# Substitutions in a minibinder against a DjlA domain-containing protein

Target sequence: MQPKRGSTARRSGKYAQLVASNETKVMSDALTLAQMGCVVPAFMTDAEAFAAVALAAVSCDGALGRDEAHALRRQLEFRYPYRERSEAAMGELFDQLLSLLRQEGVDGLISKALPALSSLQQESALAVAAQLVHSDREVSKEEAAFLEDLACKLDLPSERARIVIQAISALNRDSLLS

Starting binder sequence: MTKEEIAEEIVELLVEYREEDWETFFELWDEVEELAGISIGQFLWKLMDSAEKLEEMILERLN

This is the structural model for those sequences.
Amino acid sequence: MQPKRGSTARRSGKYAQLVASNETKVMSDALTLAQMGCVVPAFMTDAEAFAAVALAAVSCDGALGRDEAHALRRQLEFRYPYRERSEAAMGELFDQLLSLLRQEGVDGLISKALPALSSLQQESALAVAAQLVHSDREVSKEEAAFLEDLACKLDLPSERARIVIQAISALNRDSLLS
Amino acid sequence: MTKEEIAEEIVELLVEYREEDWETFFELWDEVEELAGISIGQFLWKLMDSAEKLEEMILERLN
């Protein structure tokens, strides 16, 4: 007699069935997970995760201006699979990512995203993040710290991550000053 | 204040938003969402394309 989700004597038969079904489903799910070993499904898809890293890069210093937002769209809109999605679908994607950003911050967004990306996808995401922090031609201390922290979390050798960051920096250097 | 002026002010508010924490940003967006009936993801994705198109979308929602 512990029904908090709507029960009566007639409904207690329905409630008892709902409780028993819920307990059986929970037990079954636990047994299924144990039989599959310790592999836990990723929190999000690789498409959501790649966009999450890009969002984190433009959000890492607490500002989200027109130029940073525009640069983010340019990095995604012509890439597979985003180029095949409607405006409404992309809006829903960013609703999800911004909700996660609100709840867990930039660090939480990254920690949830990286497990959904392969090593090669993580390398691509790092390159995009590096490019995005150059959107106003200068990299702030917060943005540089974000890139270094991201690089340390990747399933890549540190030297490989550093090379990616350096290559993007070279791409964005004013070539006529040196 | 006309509906066109309201739409322009909403876009300018976000565009000029700088150097505040994310909690304050999302509180602002709760108010904008109530006013304009636009989710933050829809707003952000449209802003990423064009501020003028965003103003048009907001104006349609206010009408």
């Amino acid at each position: 007699m512990q029904p908090k989700r709507g029960s009566t004597a007639r409904r207690s038969g329905k409630y008892a069935q709902l409780v028993a079904s819920n307990e059986t489903k929970v037990m079954s799910d636990a047994l299924t997970l144990a039989q599959m070993g310790c592999v836990v499904p990723a929190f999000m898809t690789d498409a959501e995760a790649f966009a999450a890293v890009a969002l984190a890069a433009v959000s890492c210093d607490g500002a989200l201006g027109r130029d940073e937002a525009h640069a983010l769209r340019r990095q995604l809109e012509f890439r597979y699979p985003y180029r095949e999605r409607s405006e409404a679908a992309m809006g829903e994607l960013f609703d999800q990512l911004l909700s996660l950003l609100r709840q867990e911050g930039v660090d939480g967004l990254i920690s949830k995203a990286l497990p959904a990306l392969s090593s090669l996808q993580q390398e691509s995401a790092l390159a995009v993040a590096a490019q995005l922090v150059h959107s106003d031609r200068e990299v702030s201390k917060e943005e540089a710290a974000f890139l270094e922290d991201l690089a340390c979390k990747l399933d890549l050798p540190s030297e490989r991550a550093r090379i990616v960051i350096q290559a993007i920096s070279a791409l964005n250097r004013d070539s006529l000053l040196s | 204040m006309t509906k066109e002026e309201i739409a322009e002010e909403i876009v300018e508010l976000l565009v000029e938003y700088r150097e505040e924490d994310w909690e304050t940003f999302f509180e602002l967006w709760d108010e904008v969402e109530e006013l304009a009936g636009i989710s933050i993801g829809q707003f952000l994705w449209k802003l990423m394309d064009s501020a003028e198109k965003l103003e048009e979308m907001i104006l349609e929602r206010l009408n």

The target was a co-chaperone DjlA N-terminal domain-containing protein from Synechococcales, and the binder was a helical 63-residue miniprotein. The site comprised several target helices and a loop from G62 to G65. It combined hydrophobic target residues, including L64, F94 and L98, with charged ones such as R73, E87, D95 and R102. In the starting design, binder helix 3 made most of the contacts, while helices 1 and 2 reached the loop and helix 2 also met target L98 and R102.

All structures and outcomes were computed rather than measured, so each statement about binding is a prediction from a modeled interface. Every candidate was made by substituting binder residues in the running best and was compared with that design.

## E20Q, S39Y, I40H and W45L

Together, E20Q, S39Y, I40H and W45L were predicted to impair binding severely. Binder W45 had packed against target R73, E77, E87, M90 and F94, while S39 had hydrogen-bonded to target D95 and I40 had touched target L98. Leucine probably could not cover the same surface as tryptophan, but the candidate could not be placed reliably, and the cause remained uncertain.

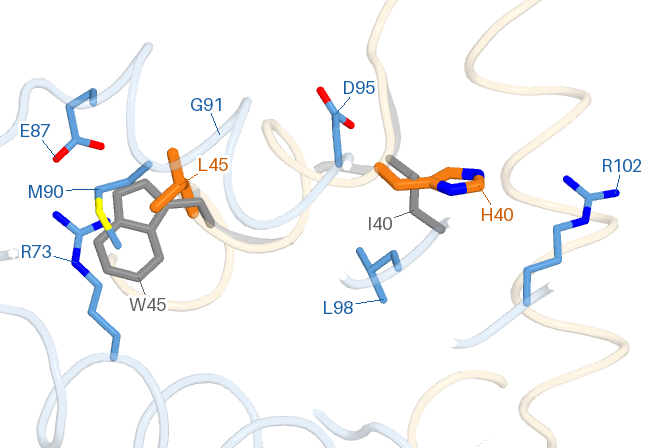
W45L and I40H laid onto the earlier pose near target R73, E87 and L98, with old side chains gray, new ones orange and target residues blue. In every panel, a dashed line is a polar contact in that particular model; some don't hold up in repeat predictions, and the text doesn't count them.

## E20R and F26P

The predicted effect of E20R with F26P was negative. Binder F26 had rested against target L98 and R102, whereas E20 had only grazed target G62. No dependable model of the new complex emerged. Proline removes both the aromatic ring and a backbone hydrogen-bond donor, so it may have disturbed helix 2 as well as its packing.

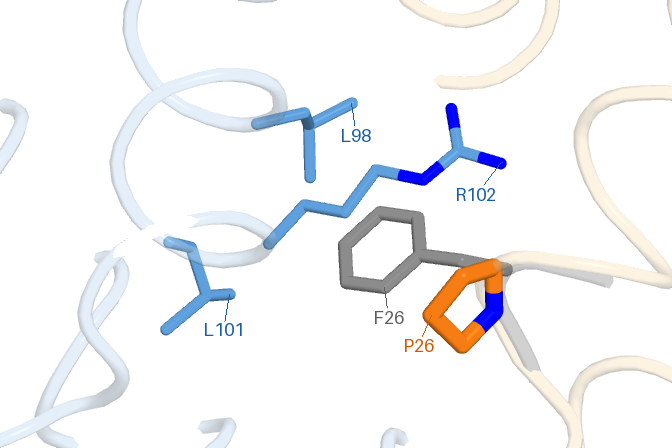
F26P beside target L98, L101 and R102.

## Q42I and L44G

Combining Q42I and L44G was predicted to impair binding. Binder L44 had made hydrophobic contact with target L64 and L98, and Q42 had lightly touched target G91 and D95. Glycine plausibly left a gap and loosened helix 3, although the new arrangement was too uncertain to confirm this.

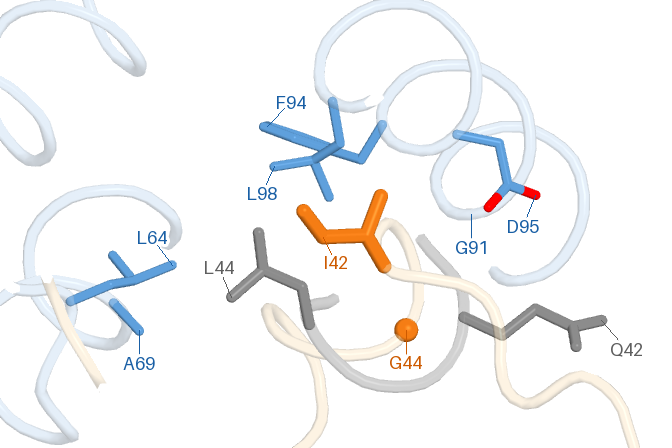
L44G and Q42I laid onto the earlier pose, with target L64, G91, D95 and L98.

## W22M and A51E

W22M with A51E was predicted to improve binding greatly, and both substitutions entered the running best. Binder W22 had hydrogen-bonded to the backbone of target S59 and packed against target S59, G62, L64 and L101. The more flexible M22 lay along target G62, A63 and L64, making a hydrogen bond between its backbone and that of G62.

In helix 4, A51 had scarcely reached target R66, whereas E51 formed a salt bridge with it, as binder E19 now also did. A closer fit to the loop and charge pairing around the arginine could each have contributed.

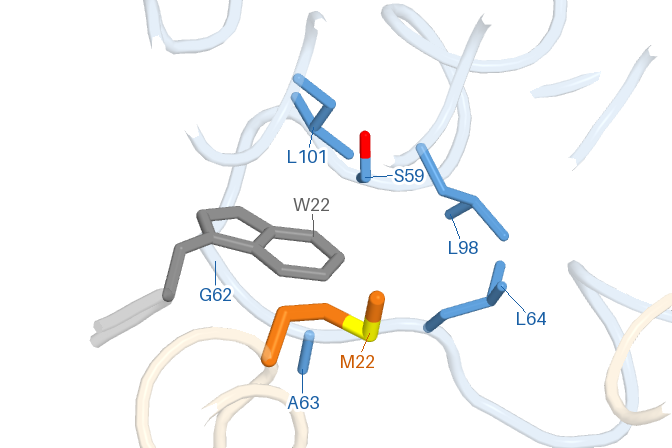
W22M beside target S59, G62, A63 and L64.

## M22L, F26W, W45Q and M48L

The candidate carrying M22L, F26W, W45Q and M48L had a strongly negative predicted effect. It altered the binder's contacts with the target loop, with target L98 and R102, and with the surface around target R73, and it gave no trustworthy binding geometry. Polar glutamine seemed a poor replacement for the broad ring of W45, but its share could not be separated.

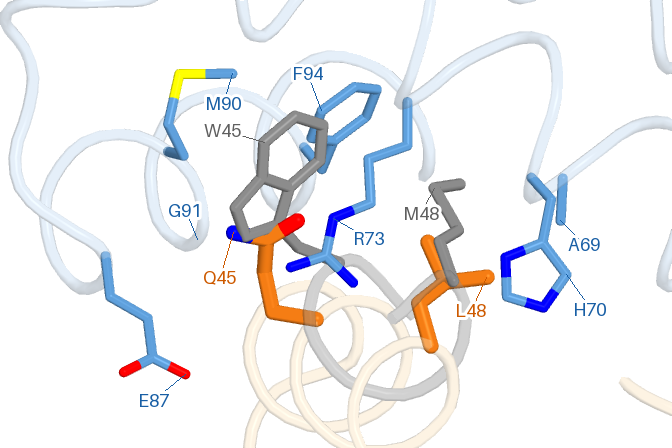
W45Q and M48L among target A69, H70, R73, E87 and F94.

## E19R and D21E

E19R and D21E were predicted to impair binding substantially. Binder E19 had formed a salt bridge with target R66, and R19 instead put a positive charge beside it. Position 21 touched the target loop only lightly with either side chain, which made repulsion at position 19 the likelier explanation.

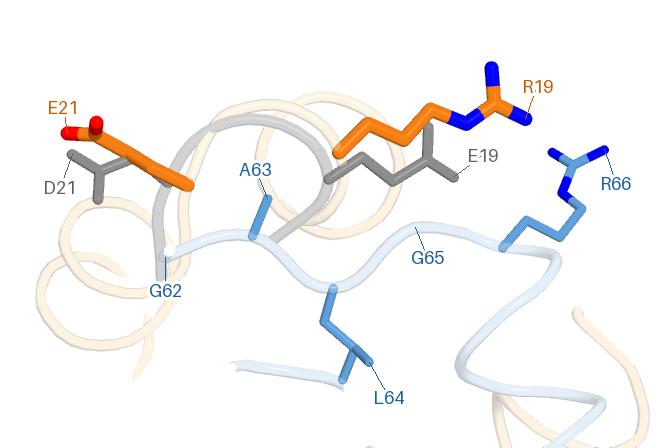
E19R and D21E along target residues G62 to R66.

## D30P and I40P

For D30P with I40P, the predicted effect was negative. Binder D30 lost its salt bridge to target R102, and the packing of I40 against target L98 dwindled to a marginal contact. Binder M22 also lost its packing with target L64. The missing charge pair and a proline within helix 2 were plausible causes, though neither was tested alone.

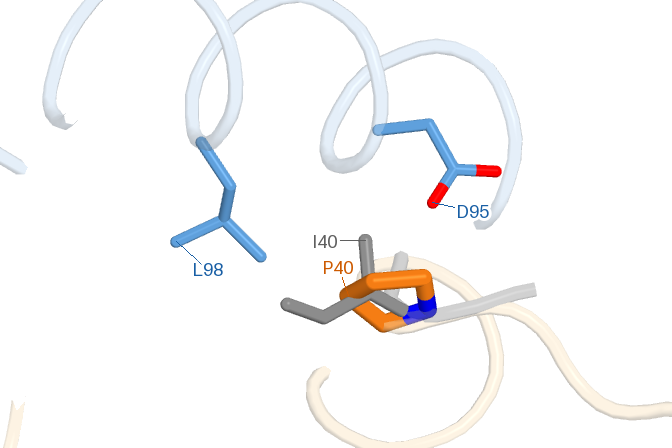
I40P near target D95 and L98.

## R18A, E27L, K46T and M48L

R18A, E27L, K46T and M48L left predicted binding essentially unchanged and were not retained. Binder A18 kept the backbone hydrogen bond to target L64, and positions 27 and 46 remained peripheral. L48 packed against target H70 in place of the methionine's contacts with target A69, L72 and R73. New packing of binder L44 with target L64 and F94 may have offset those losses, as may removing the positive charge of R18 near target R66.

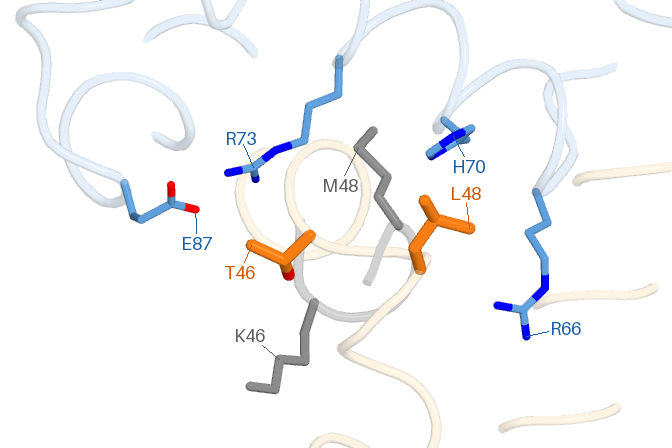
M48L and K46T near target H70, R73 and E87, with the old binder laid onto the new pose.

## E19D, E27D, I40V and Q42R

The set E19D, E27D, I40V and Q42R was predicted to impair binding. The shorter D19 no longer formed a salt bridge with target R66, and binder W45 lost contact with target L76. However, V40 added a backbone hydrogen bond to target D95 and R42 added packing against target A88, so the contacts did not point to a single cause.

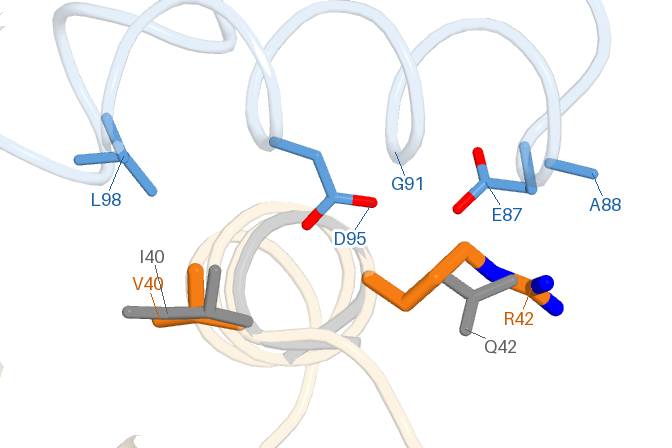
Q42R and I40V beside target A88, G91, D95 and L98.

## E8K, L14G, I40P and L59A

The predicted effect of E8K, L14G, I40P and L59A was strongly positive, and all four were carried forward. The contacts explained little of this. Binder positions 8, 14 and 59 had no persistent contact with the target before or after, and P40 only brushed target D95 and L98, giving up the isoleucine's packing.

Elsewhere, binder L44 regained contact with target L64, and M48 with target F94, suggesting that changes within the binder had adjusted how helix 3 sat. Proline is often tolerated in the first turn of a helix, where position 40 lay, which cast more suspicion on D30P in the earlier pair.

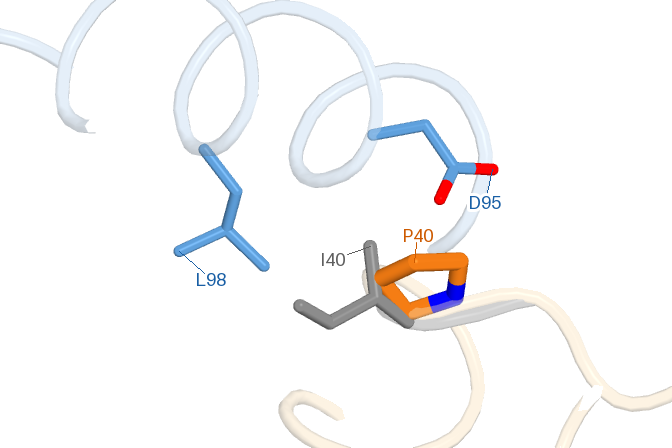
I40P with target D95 and L98.

## G41Q, Q42L, K46R and L47V

G41Q, Q42L, K46R and L47V together were predicted to impair binding markedly. The binder shifted on the target. Position 41 lost its backbone hydrogen bond to target D95, position 42 its hydrogen bonds to the backbone of target E87 and A88, and position 46 its salt bridge to target E87. The pairing of binder E19 with target R66 also broke. A side chain in place of G41 may have prevented helix 3 from approaching as before.

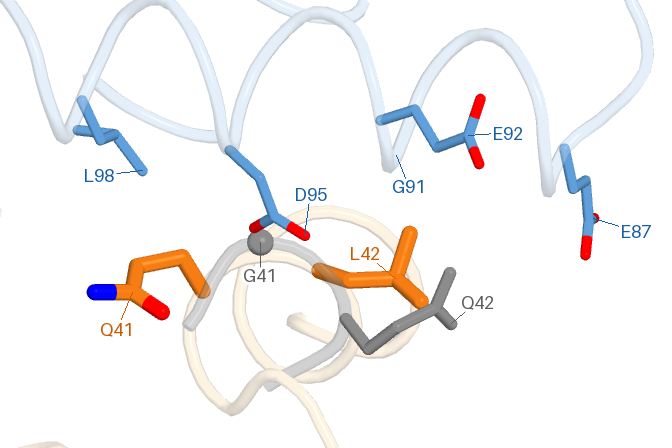
Q42L and G41Q near target G91, D95 and L98, with the old binder laid onto the new pose.

## R18Y and L44V

R18Y with L44V had a large negative predicted effect. Binder R18 had hydrogen-bonded to the backbone of target L64 and G65, whereas Y18 packed against target L64 and L98 without those bonds. The smaller V44 no longer reached target L64, M22 lost its hold on target G62, and E19 lost its salt bridge. The bulky ring may have pushed this part of the binder away from the loop.

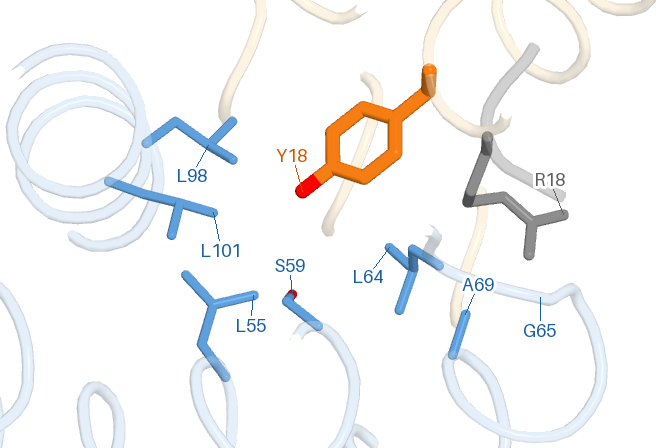
R18Y among target L64, G65 and L98.

## R18L and W29V

R18L and W29V were predicted to improve binding, and the candidate became the running best. Binder L18 kept both the backbone-to-backbone hydrogen bond and the packing with target L64. V29 gave up the tryptophan's contact with target L98, while binder E19 lost its salt bridge to target R66 and L44 its contact with target L64. Leucine may have suited a hydrophobic spot near target R66 better than arginine did, but the contact changes, mostly losses, did not account for the gain.

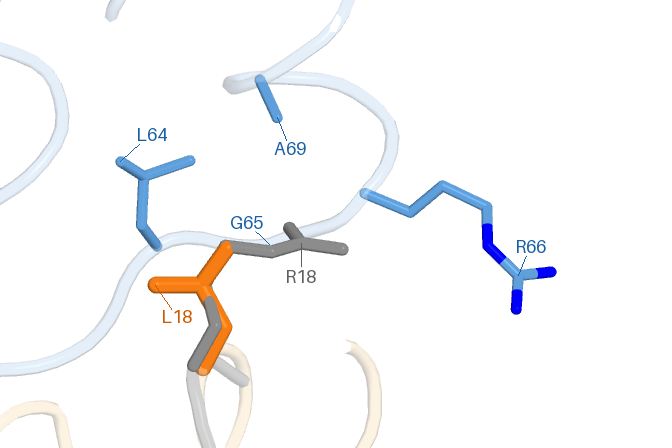
R18L beside target L64, G65 and R66.

## L18G, E19Y, F26W and Q42R

With L18G, E19Y, F26W and Q42R, the predicted effect was negative. Binder G18 lost contact with target L64, Y19 lacked the hydrogen bond from E19 to the backbone of target R66, and R42 lacked those from Q42 to target E87 and A88. W26 added contact with target L101, which apparently did not compensate.

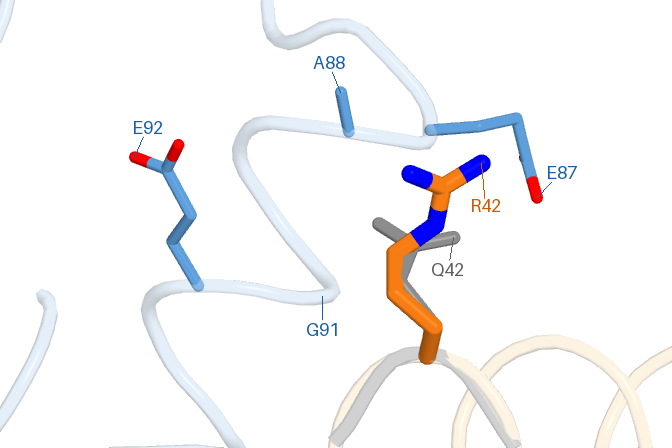
Q42R near target E87, A88 and G91.

## G41H and W45Y

The pair G41H and W45Y was predicted to impair binding severely. Binder G41 had hydrogen-bonded to target D95, and W45 had spanned target R73, L76, E77, M90 and F94 while hydrogen-bonding to target E87. The candidate had no well-defined placement. Crowding at position 41 was consistent with the G41Q candidate, although the altered ring at 45 could also have mattered.

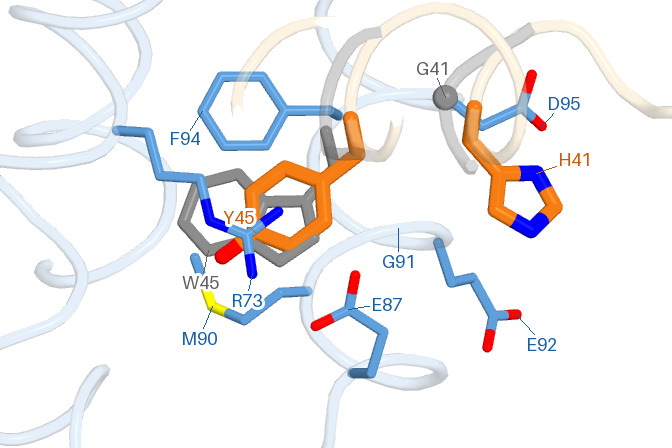
W45Y and G41H among target R73, E87, F94 and D95.

## G41T and M48I

G41T and M48I produced a strongly negative predicted effect. Binder T41 gained packing with target G91 and F94 and further hydrogen bonds to target D95, but neighboring Q42 lost its contacts with target E87, A88 and G91. I48 touched target R66, A69 and H70, leaving the methionine's partners L72, R73 and F94. The added bulk at 41 may have displaced more useful interactions, and branched isoleucine may have fitted less well than methionine.

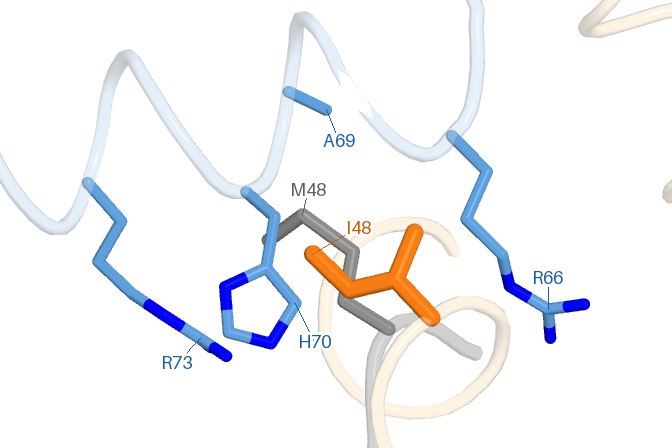
M48I near target R66, A69, H70 and R73, with the old binder laid onto the new pose.

## E19D and F26M

The predicted effect of E19D with F26M was roughly neutral, and the running best stayed in place. Binder D19 preserved the hydrogen bond to the backbone of target R66, and M26 covered target L98 and R102 as phenylalanine had. Unlike the earlier E19D candidate, this one had no salt bridge at position 19 to lose.

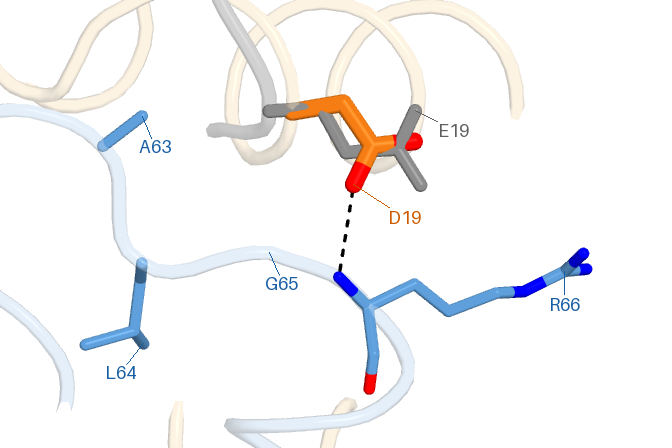
E19D beside target A63, L64, G65 and R66.

## E19S, F26L, W45F and K46R

E19S, F26L, W45F and K46R made little predicted difference and were not carried forward. Binder S19 only skimmed the target loop, but L26 still met target L98 and R102, and R46 kept the salt bridge to target E87. F45 lost the hydrogen bond to target E87 yet still packed against target R73, M90 and F94, suggesting that aromatic packing mattered more than that bond.

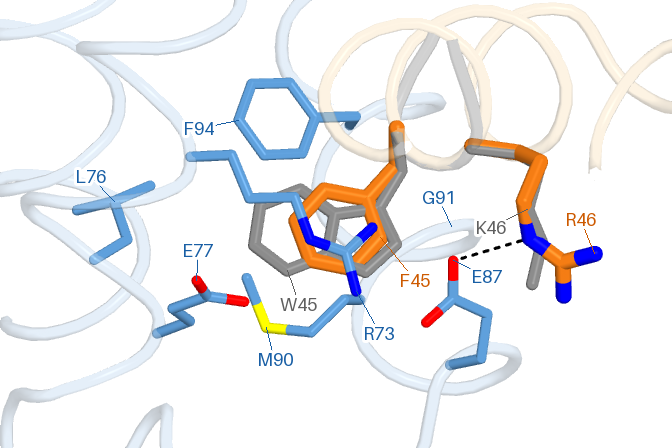
W45F and K46R among target R73, E87, M90 and F94.

## E8K, L14G, R18L, W22M, W29V, I40P, A51E and L59A combined

The best design overall carried these eight substitutions, which together were predicted to improve binding greatly over the start.

Final binder sequence: MTKEEIAKEIVELGVEYLEEDMETFFELVDEVEELAGISPGQFLWKLMDSEEKLEEMIAERLN

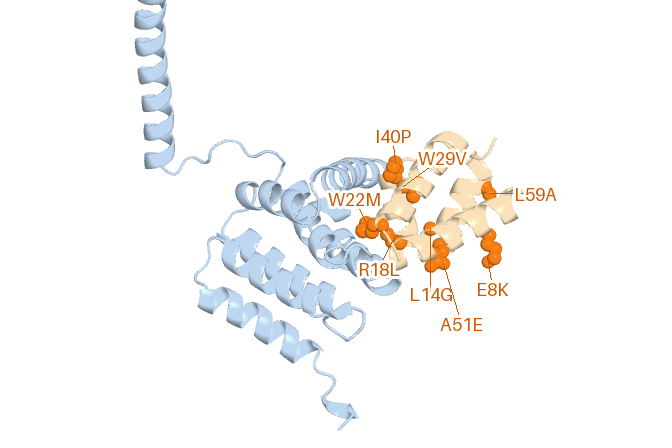
The final complex, with the target pale blue, the binder pale orange and side chains that differ from the start as orange spheres.

## What the predictions favored

Binder helix 3 carried most of the modeled interface. The predictions favored glycine at 41 against target D95, leucine at 44 against target L98, a hydrophobic aromatic ring at 45 against target R73, M90 and F94, and methionine at 48 reaching target L72 and F94. Phenylalanine at 45 and leucine at 48 were each tolerated in one combination. Around this core, binder S39 and Q42 supplied hydrogen bonds, and D30, K46 and E51 paired with the opposite charges of target R102, E87 and R66.

At the target loop, the predictions favored medium-sized hydrophobic residues, binder L18 and M22, with their backbone hydrogen bonds intact. Position 26 accepted phenylalanine, methionine or leucine, and position 19 accepted an acidic or small polar side chain.

The predictions argued against a side chain at 41, a positive charge at 19, tyrosine at 18, smaller residues at 44, nonaromatic residues at 45 and proline within helix 2. Because every candidate combined substitutions, these preferences remained inferences from the series as a whole.